# Reshaping a minibinder against a bacterial NUDIX hydrolase

The target is a bacterial NUDIX hydrolase, from a family of enzymes that cleave nucleoside diphosphate derivatives.

Target sequence: MYIAAYLVLIKDGKILLSKRKDTGYQDGNFSLVSGHFDGAETAKQCIIREAKEEANIKLTLDATNEVHVLHQLCPDKEYMGVFLKTDYWSGTIENLKPDKCDELTWFDLDNLPSNMVPEISSALENIKNGIFYSEFGW

The binder is a 64-residue miniprotein with three helices.

Starting sequence: MRFSDLSPEERRAVDRYAREIVSTGDSSKSLREEFIETLEEYSREPGISPRLREFLEYFRERLR

Predicted structure:
């Protein structure tokens, strides 16, 4: 099973989405800034590192909190995703991984793009409804 | 055994367990190790429903 962290970044009713490119999975569809855990790091440490590396976003431990766990079956892989929301962040958003990310774009929470990665869309709805644990793809 | 087979009370317990595990992480262990060890502890709690215990044991095995 693979384990990844996902950033739920919301500002003024908009969420930051990341369009997948040349990854081999759901390319052309919107997901979140995210990545796999490195060694023994915590979910907060993982997303702080990934947000900086992918998007030039500075998060802090005390403002960043776990809000959802997704247990997912993909066609050829099993994932556990930890979703983290932040109350405070800084930095100028830049696409620092243009080989794997086509764009970083703000969307209204009430008008998400039609081409969402399905499990990300499902997780965001569960987060909105106060559900902490969910499954997808079983 | 799937999460959807659990009762509402059992699903709320899984929500609580997942929240506790991810929020109290120790950087000396991987999150995978933290889940495996802590789910074993929860599965051994007195009074746990047999169905909830079976789900926790199933999930723990998927992490291996």
């Amino acid at each position: 099973m693979y384990i990844a962290a996902y950033l739920v970044l919301i500002k003024d009713g908009k969420i930051l989405l990341s369009k997948r490119k040349d990854t081999g999975y759901q390319d052309g569809n919107f997901s979140l800034v995210s990545g796999h855990f490195d060694g023994a790091e915590t979910a907060k440490q993982c997303i702080i590192r990934e947000a900086k590396e992918e998007a030039n976003i500075k998060l802090t431990l005390d403002a960043t909190n776990e809000v959802h766990v997704l247990h997912q079956l993909c066609p050829d892989k099993e994932y556990m995703g930890v979703f983290l929301k932040t109350d405070y962040w800084s930095g100028t958003i830049e696409n620092l991984k243009p080989d794997k990310c086509d764009e970083l774009t703000w969307f209204d929470l009430d008008n998400l793009p039609s081409n969402m990665v399905p499990e990300i869309s499902s997780a965001l709805e569960n987060i909105k409804n106060g559900i902490f644990y969910s499954e997808f793809g079983w | 055994m799937r999460f959807s087979d659990l009762s509402p009370e059992e699903r709320r317990a899984v929500d609580r367990y997942a929240r506790e595990i991810v929020s109290t992480g120790d950087s000396s262990k991987s999150l995978r190790e933290e889940f495996i060890e802590t789910l074993e502890e929860y599965s051994r709690e007195p009074g746990i429903s047999p169905r909830l215990r079976e789900f926790l044991e199933y999930f723990r095995e998927r992490l291996r």

The target's site combines nonpolar strand residues (I3, V69, M80, V82) with the aromatics F37, F132, Y133 and W138, alongside M1, H71 and the acidic E66, E78 and E135. All structures and outcomes here come from computational prediction, and real binding may differ. Each mutant is built from, and compared with, the incumbent, the best design so far. Mutations always refer to the binder.

## Helix 1 and the target's strands

The S23P mutant is scored against the starting design, and its predicted binding is far worse. Serine and proline both only graze the target's E66. Binder R19 gains a hydrogen bond to the target's G130 backbone, but binder A18, V22 and L31 lose contact with target V69, V82 and F37, respectively. Proline lacks a backbone NH and probably distorts helix 1.

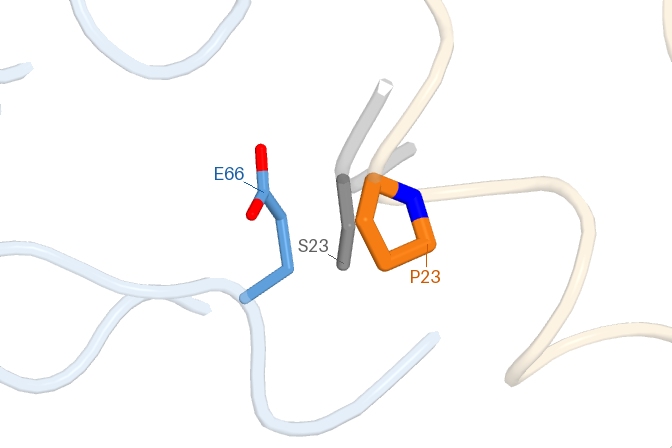
S23P near the target's E66, with the old side chain in gray, the new one in orange and target residues in blue. Only one of the repeated predictions is pictured each time, with dashes for its possible hydrogen bonds; the text goes by what most predictions agree on, which may be fewer bonds.

A18D greatly weakens predicted binding. The alanine nestles against the target's V69, F132 and Y133, whereas the mutant cannot be placed with confidence. A likely reason is that aspartate forces a charge into a tight, nonpolar space.

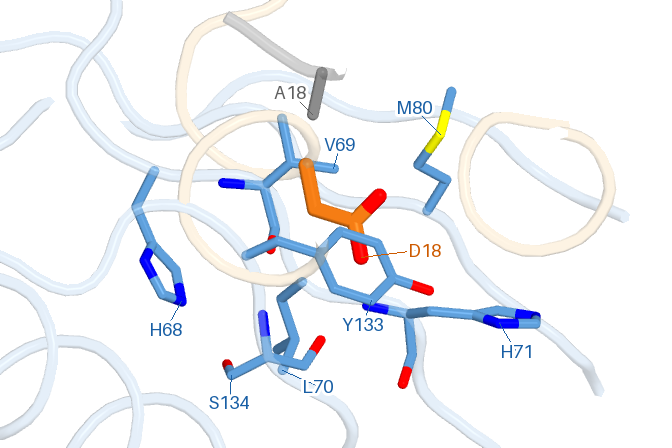
A18D laid onto the earlier design's pose, among target residues including V69, H71, M80 and Y133.

## Helices 2 and 3 at the target's N-terminus

L31I+R32G, placed in the incumbent, shifts predicted binding unfavorably. In helix 2, isoleucine keeps the contact with target F37 and adds I3. Glycine gives up arginine's hydrogen bond to the target's M1 backbone and only skims I3. Those losses, or glycine's poor helix propensity, may be responsible, but neither mutation is tested alone.

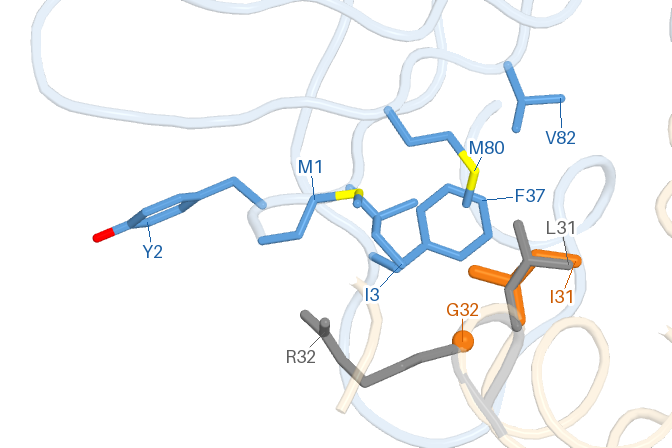
L31I+R32G with target residues including M1, I3 and F37.

With K29R+L63Y, the binder is expected to hold the target far less tightly. Loop position 29 stays marginally in touch with target A40. The tyrosine, in helix 3, keeps target M1 and reaches M80, while binder R62 stops resting against target E78. The bulky ring may displace the helix end, though K29R could also contribute.

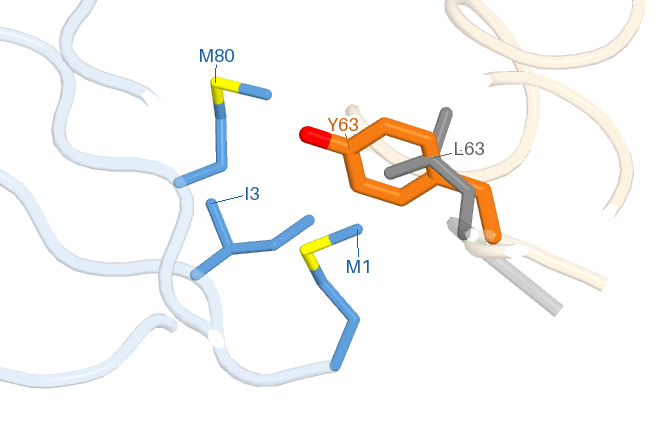
L63Y with the target's M1, I3 and M80.

## Helix 1 and the F132 segment

Set against the incumbent, D15K is predicted to bind far worse. The aspartate lies against target F132 and hydrogen-bonds to the backbone of F132 and Y133. With lysine, the model finds no reliable arrangement of the complex. A carboxylate can accept hydrogen bonds from backbone NH groups and lysine's amine cannot, so an anchor is probably lost.

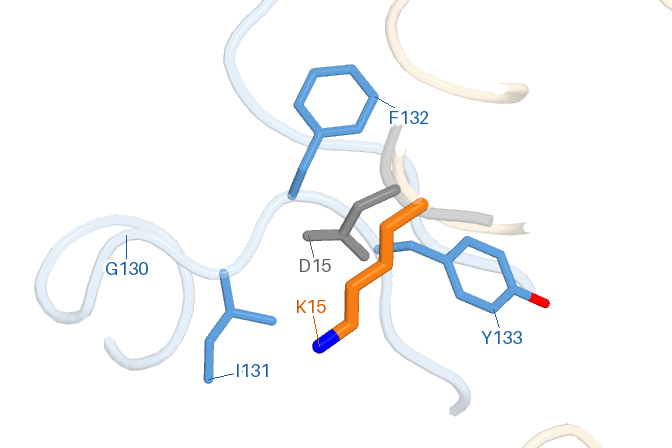
D15K beside target residues G130, I131, F132 and Y133.

R19V sharply reduces predicted affinity. Valine still meets the target's F132, and binder L63 picks up target M80. However, binder A18 and V22 both lose target V69, and V22 also loses V82. A short, branched side chain may seat helix 1 differently from arginine's long, flexible one.

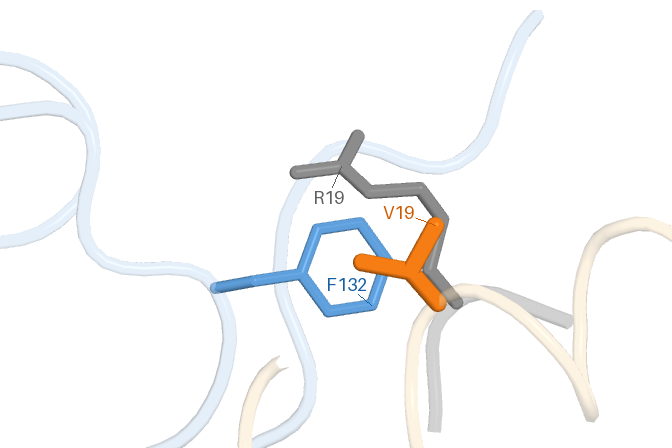
R19V against the target's F132.

## The margins of the interface

Introducing E10D shifts predicted binding favorably, and this mutant becomes the incumbent. Neither acid makes a lasting contact with the target from this helix 1 position, so the contacts do not explain the gain.

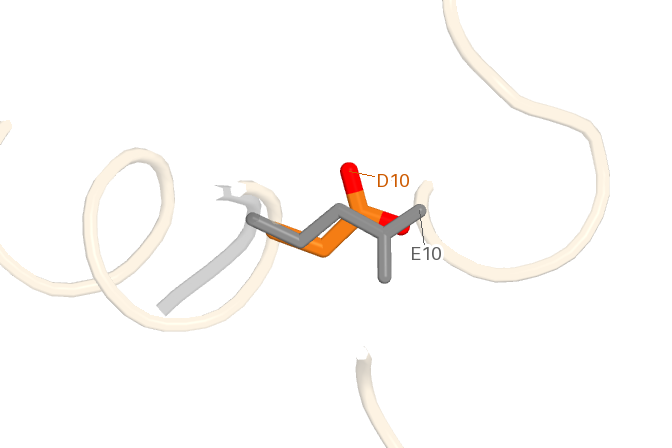
E10D, with no target residue close enough to be drawn.

With L63R, the binder appears far less tightly bound in the model. Leucine rests on the target's M1, while arginine finds no stable partner. Binder L31 gains target I3, but binder R32 loses its hydrogen bond to target M1, and binder F55 and R62 lose packing with target Y133 and E78, respectively. This suggests that a nonpolar contact at position 63 helps seat helix 3.

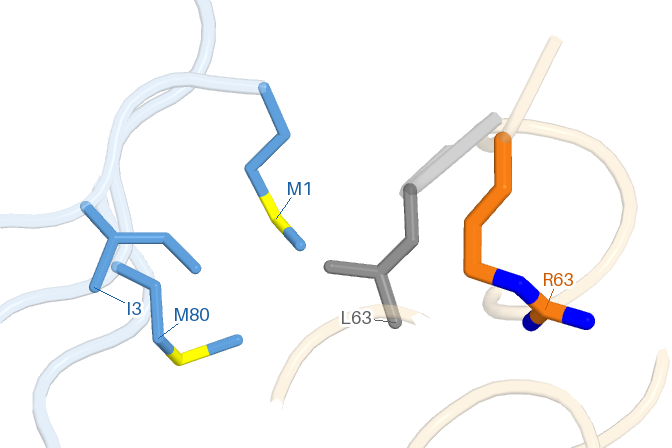
L63R near the target's M1, I3 and M80.

## Helix 3 and its neighboring loops

The F59L mutant is judged better than the incumbent in predicted binding, and replaces it. Phenylalanine presses against the target's H71, M80 and Y133, whereas leucine only brushes H71 and Y133. The smaller side chain may relieve crowding, although the contacts alone do not show why it helps.

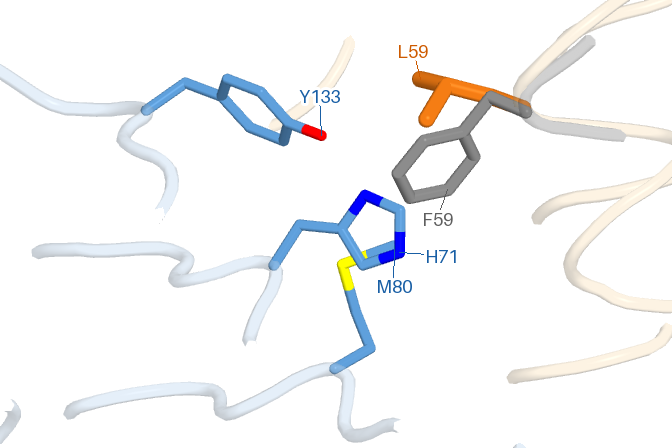
F59L with the target's H71, M80 and Y133.

K29Y+F55M weakens predicted binding severely. In the incumbent, K29 grazes target A40 and F55, in helix 3, leans on target Y133. The mutant's placement is too uncertain to assign contacts. Losing the aromatic pairing is a plausible cause, but it cannot be separated from the loop mutation.

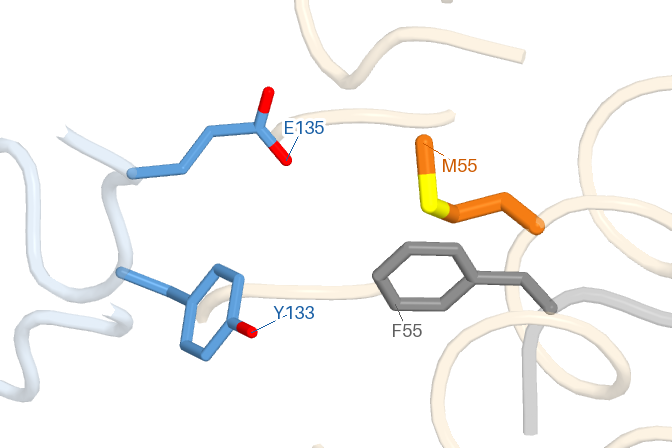
F55M near the target's Y133 and E135.

V14L+D26Y, added to the incumbent, moves predicted binding steeply downward. Leucine in helix 1 retains valine's contact with target Y133. The loop tyrosine skims target A40 as well as T42, which aspartate already grazes. Binder R2 loses target W138, so the extra bulk at either position may shift the binder.

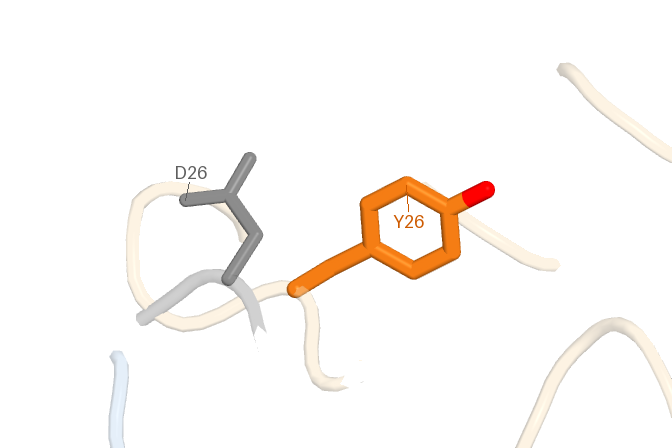
D26Y, with no target residue near enough to be shown.

With L59I+L63I, the modelled binder holds the target about as tightly, and the incumbent stays. I59 adds a faint touch of target M80 to those of H71 and Y133, I63 keeps target M1, and binder R62 gains target W138. Both positions seem to accept a similar aliphatic side chain, at least together.

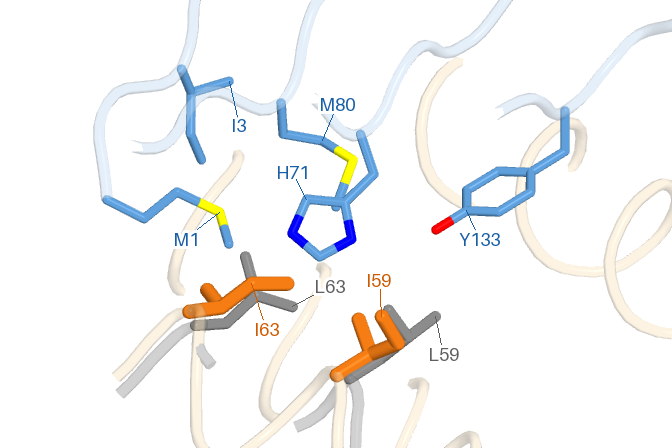
L59I+L63I with the target's M1, I3, H71, M80 and Y133.

## The binder's N-terminus and the target's E135

Compared with the incumbent, R2Y has far worse predicted binding. Arginine forms a salt bridge with target E135 and lies against W138, while tyrosine holds neither. Binder R62 gains target W138, evidently without compensating. A long, positive side chain seems well suited to an acid beside an aromatic ring.

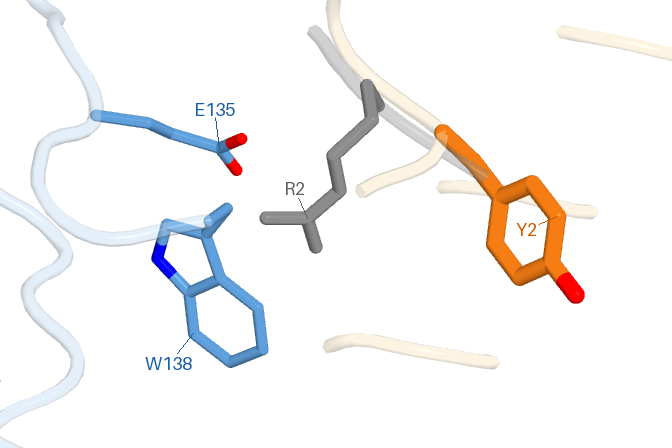
R2Y near the target's E135 and W138.

F3V+S27T strengthens predicted binding, and both mutations enter the incumbent. Valine preserves the contacts with target Y133 and E135, including a backbone hydrogen bond to E135. The loop threonine stays loosely near target A40, T42 and Q45 but leaves E41. Binder L59 settles onto target Y133 and binder R62 gains target W138, while binder R32 loses its hydrogen bond to target M1. A smaller residue 3 may let helix 3 approach, but the credit belongs to the pair.

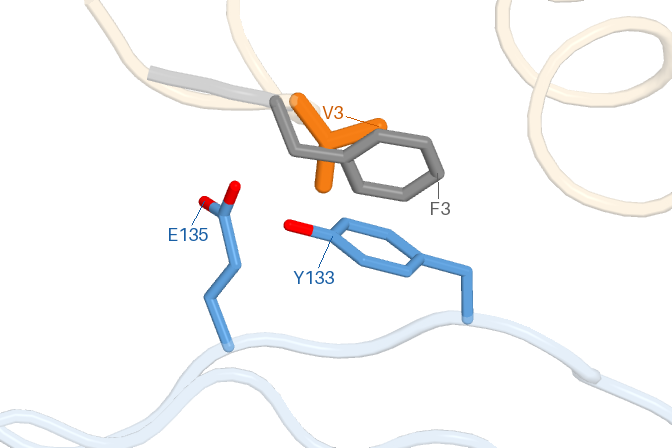
F3V with the target's Y133 and E135.

## Helices 1 and 3 around V69 and H71

V22L, placed in the incumbent, lowers predicted affinity greatly. Valine fits among the target's E66, V69, V82 and F132, and leucine loses V82. Binder A18 and F35 also part from target V69 and M80, respectively. The longer side chain probably props the binder away from the strands.

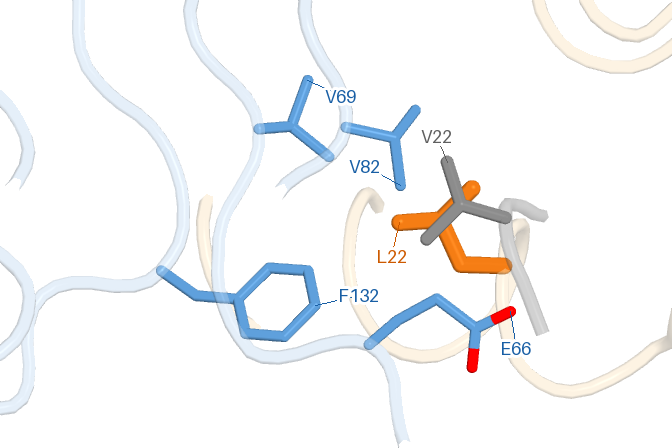
V22L among the target's E66, V69, V82 and F132.

With Y58E, the binder is expected to bind about as tightly, so the incumbent stands. The helix 3 tyrosine only brushes target W138, and glutamate makes no persistent contact. Binder L59 and R62 lose packing with target Y133 and H71, respectively, at no apparent cost.

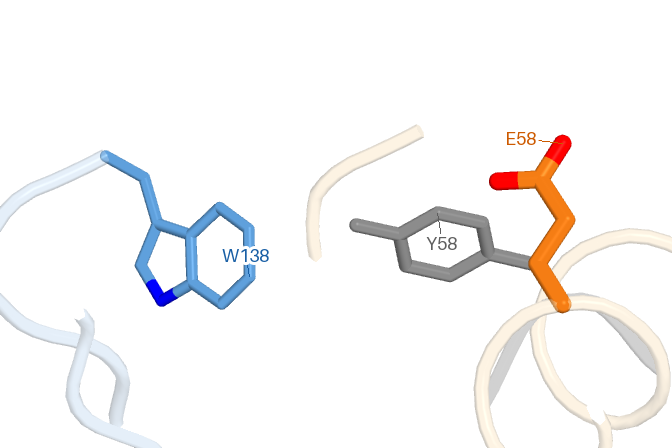
Y58E near the target's W138.

## What the predictions favor

The best design carries F3V+E10D+S27T+F59L. It is predicted to bind far better than the starting design, with a confidently modelled interface.

Final sequence: MRVSDLSPEDRRAVDRYAREIVSTGDTSKSLREEFIETLEEYSREPGISPRLREFLEYLRERLR

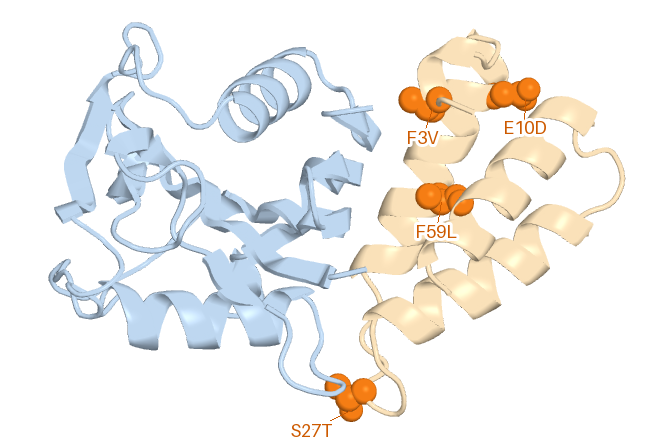
The final complex, with the target in pale blue, the binder in pale orange and side chains that differ from the start as orange spheres.

The predictions favor a closely fitted helix 1. Binder D15 supplies hydrogen bonds to the target's F132 and Y133 backbone, the long R19 covers target F132, and the small, nonpolar A18 and V22 fit against target V69 and its neighbors. At the binder's N-terminus, they favor a positive residue 2 for target E135 and W138.

In helix 3, the favored side chains are aliphatic: leucine over phenylalanine at 59, facing target H71 and Y133, and leucine or perhaps isoleucine at 63, facing target M1. Binder R62 pairs with target E78, and binder L31, F35 and F55 cover target F37, M80 and Y133, respectively, though none is tested alone. Binder position 58 appears tolerant.

On the binder, the predictions argue against proline at 23, a charge at 18 or 63, charge reversal at 15, valine at 19, tyrosine at 2 and extra length at 22. At this site, they favor a good fit over a larger side chain.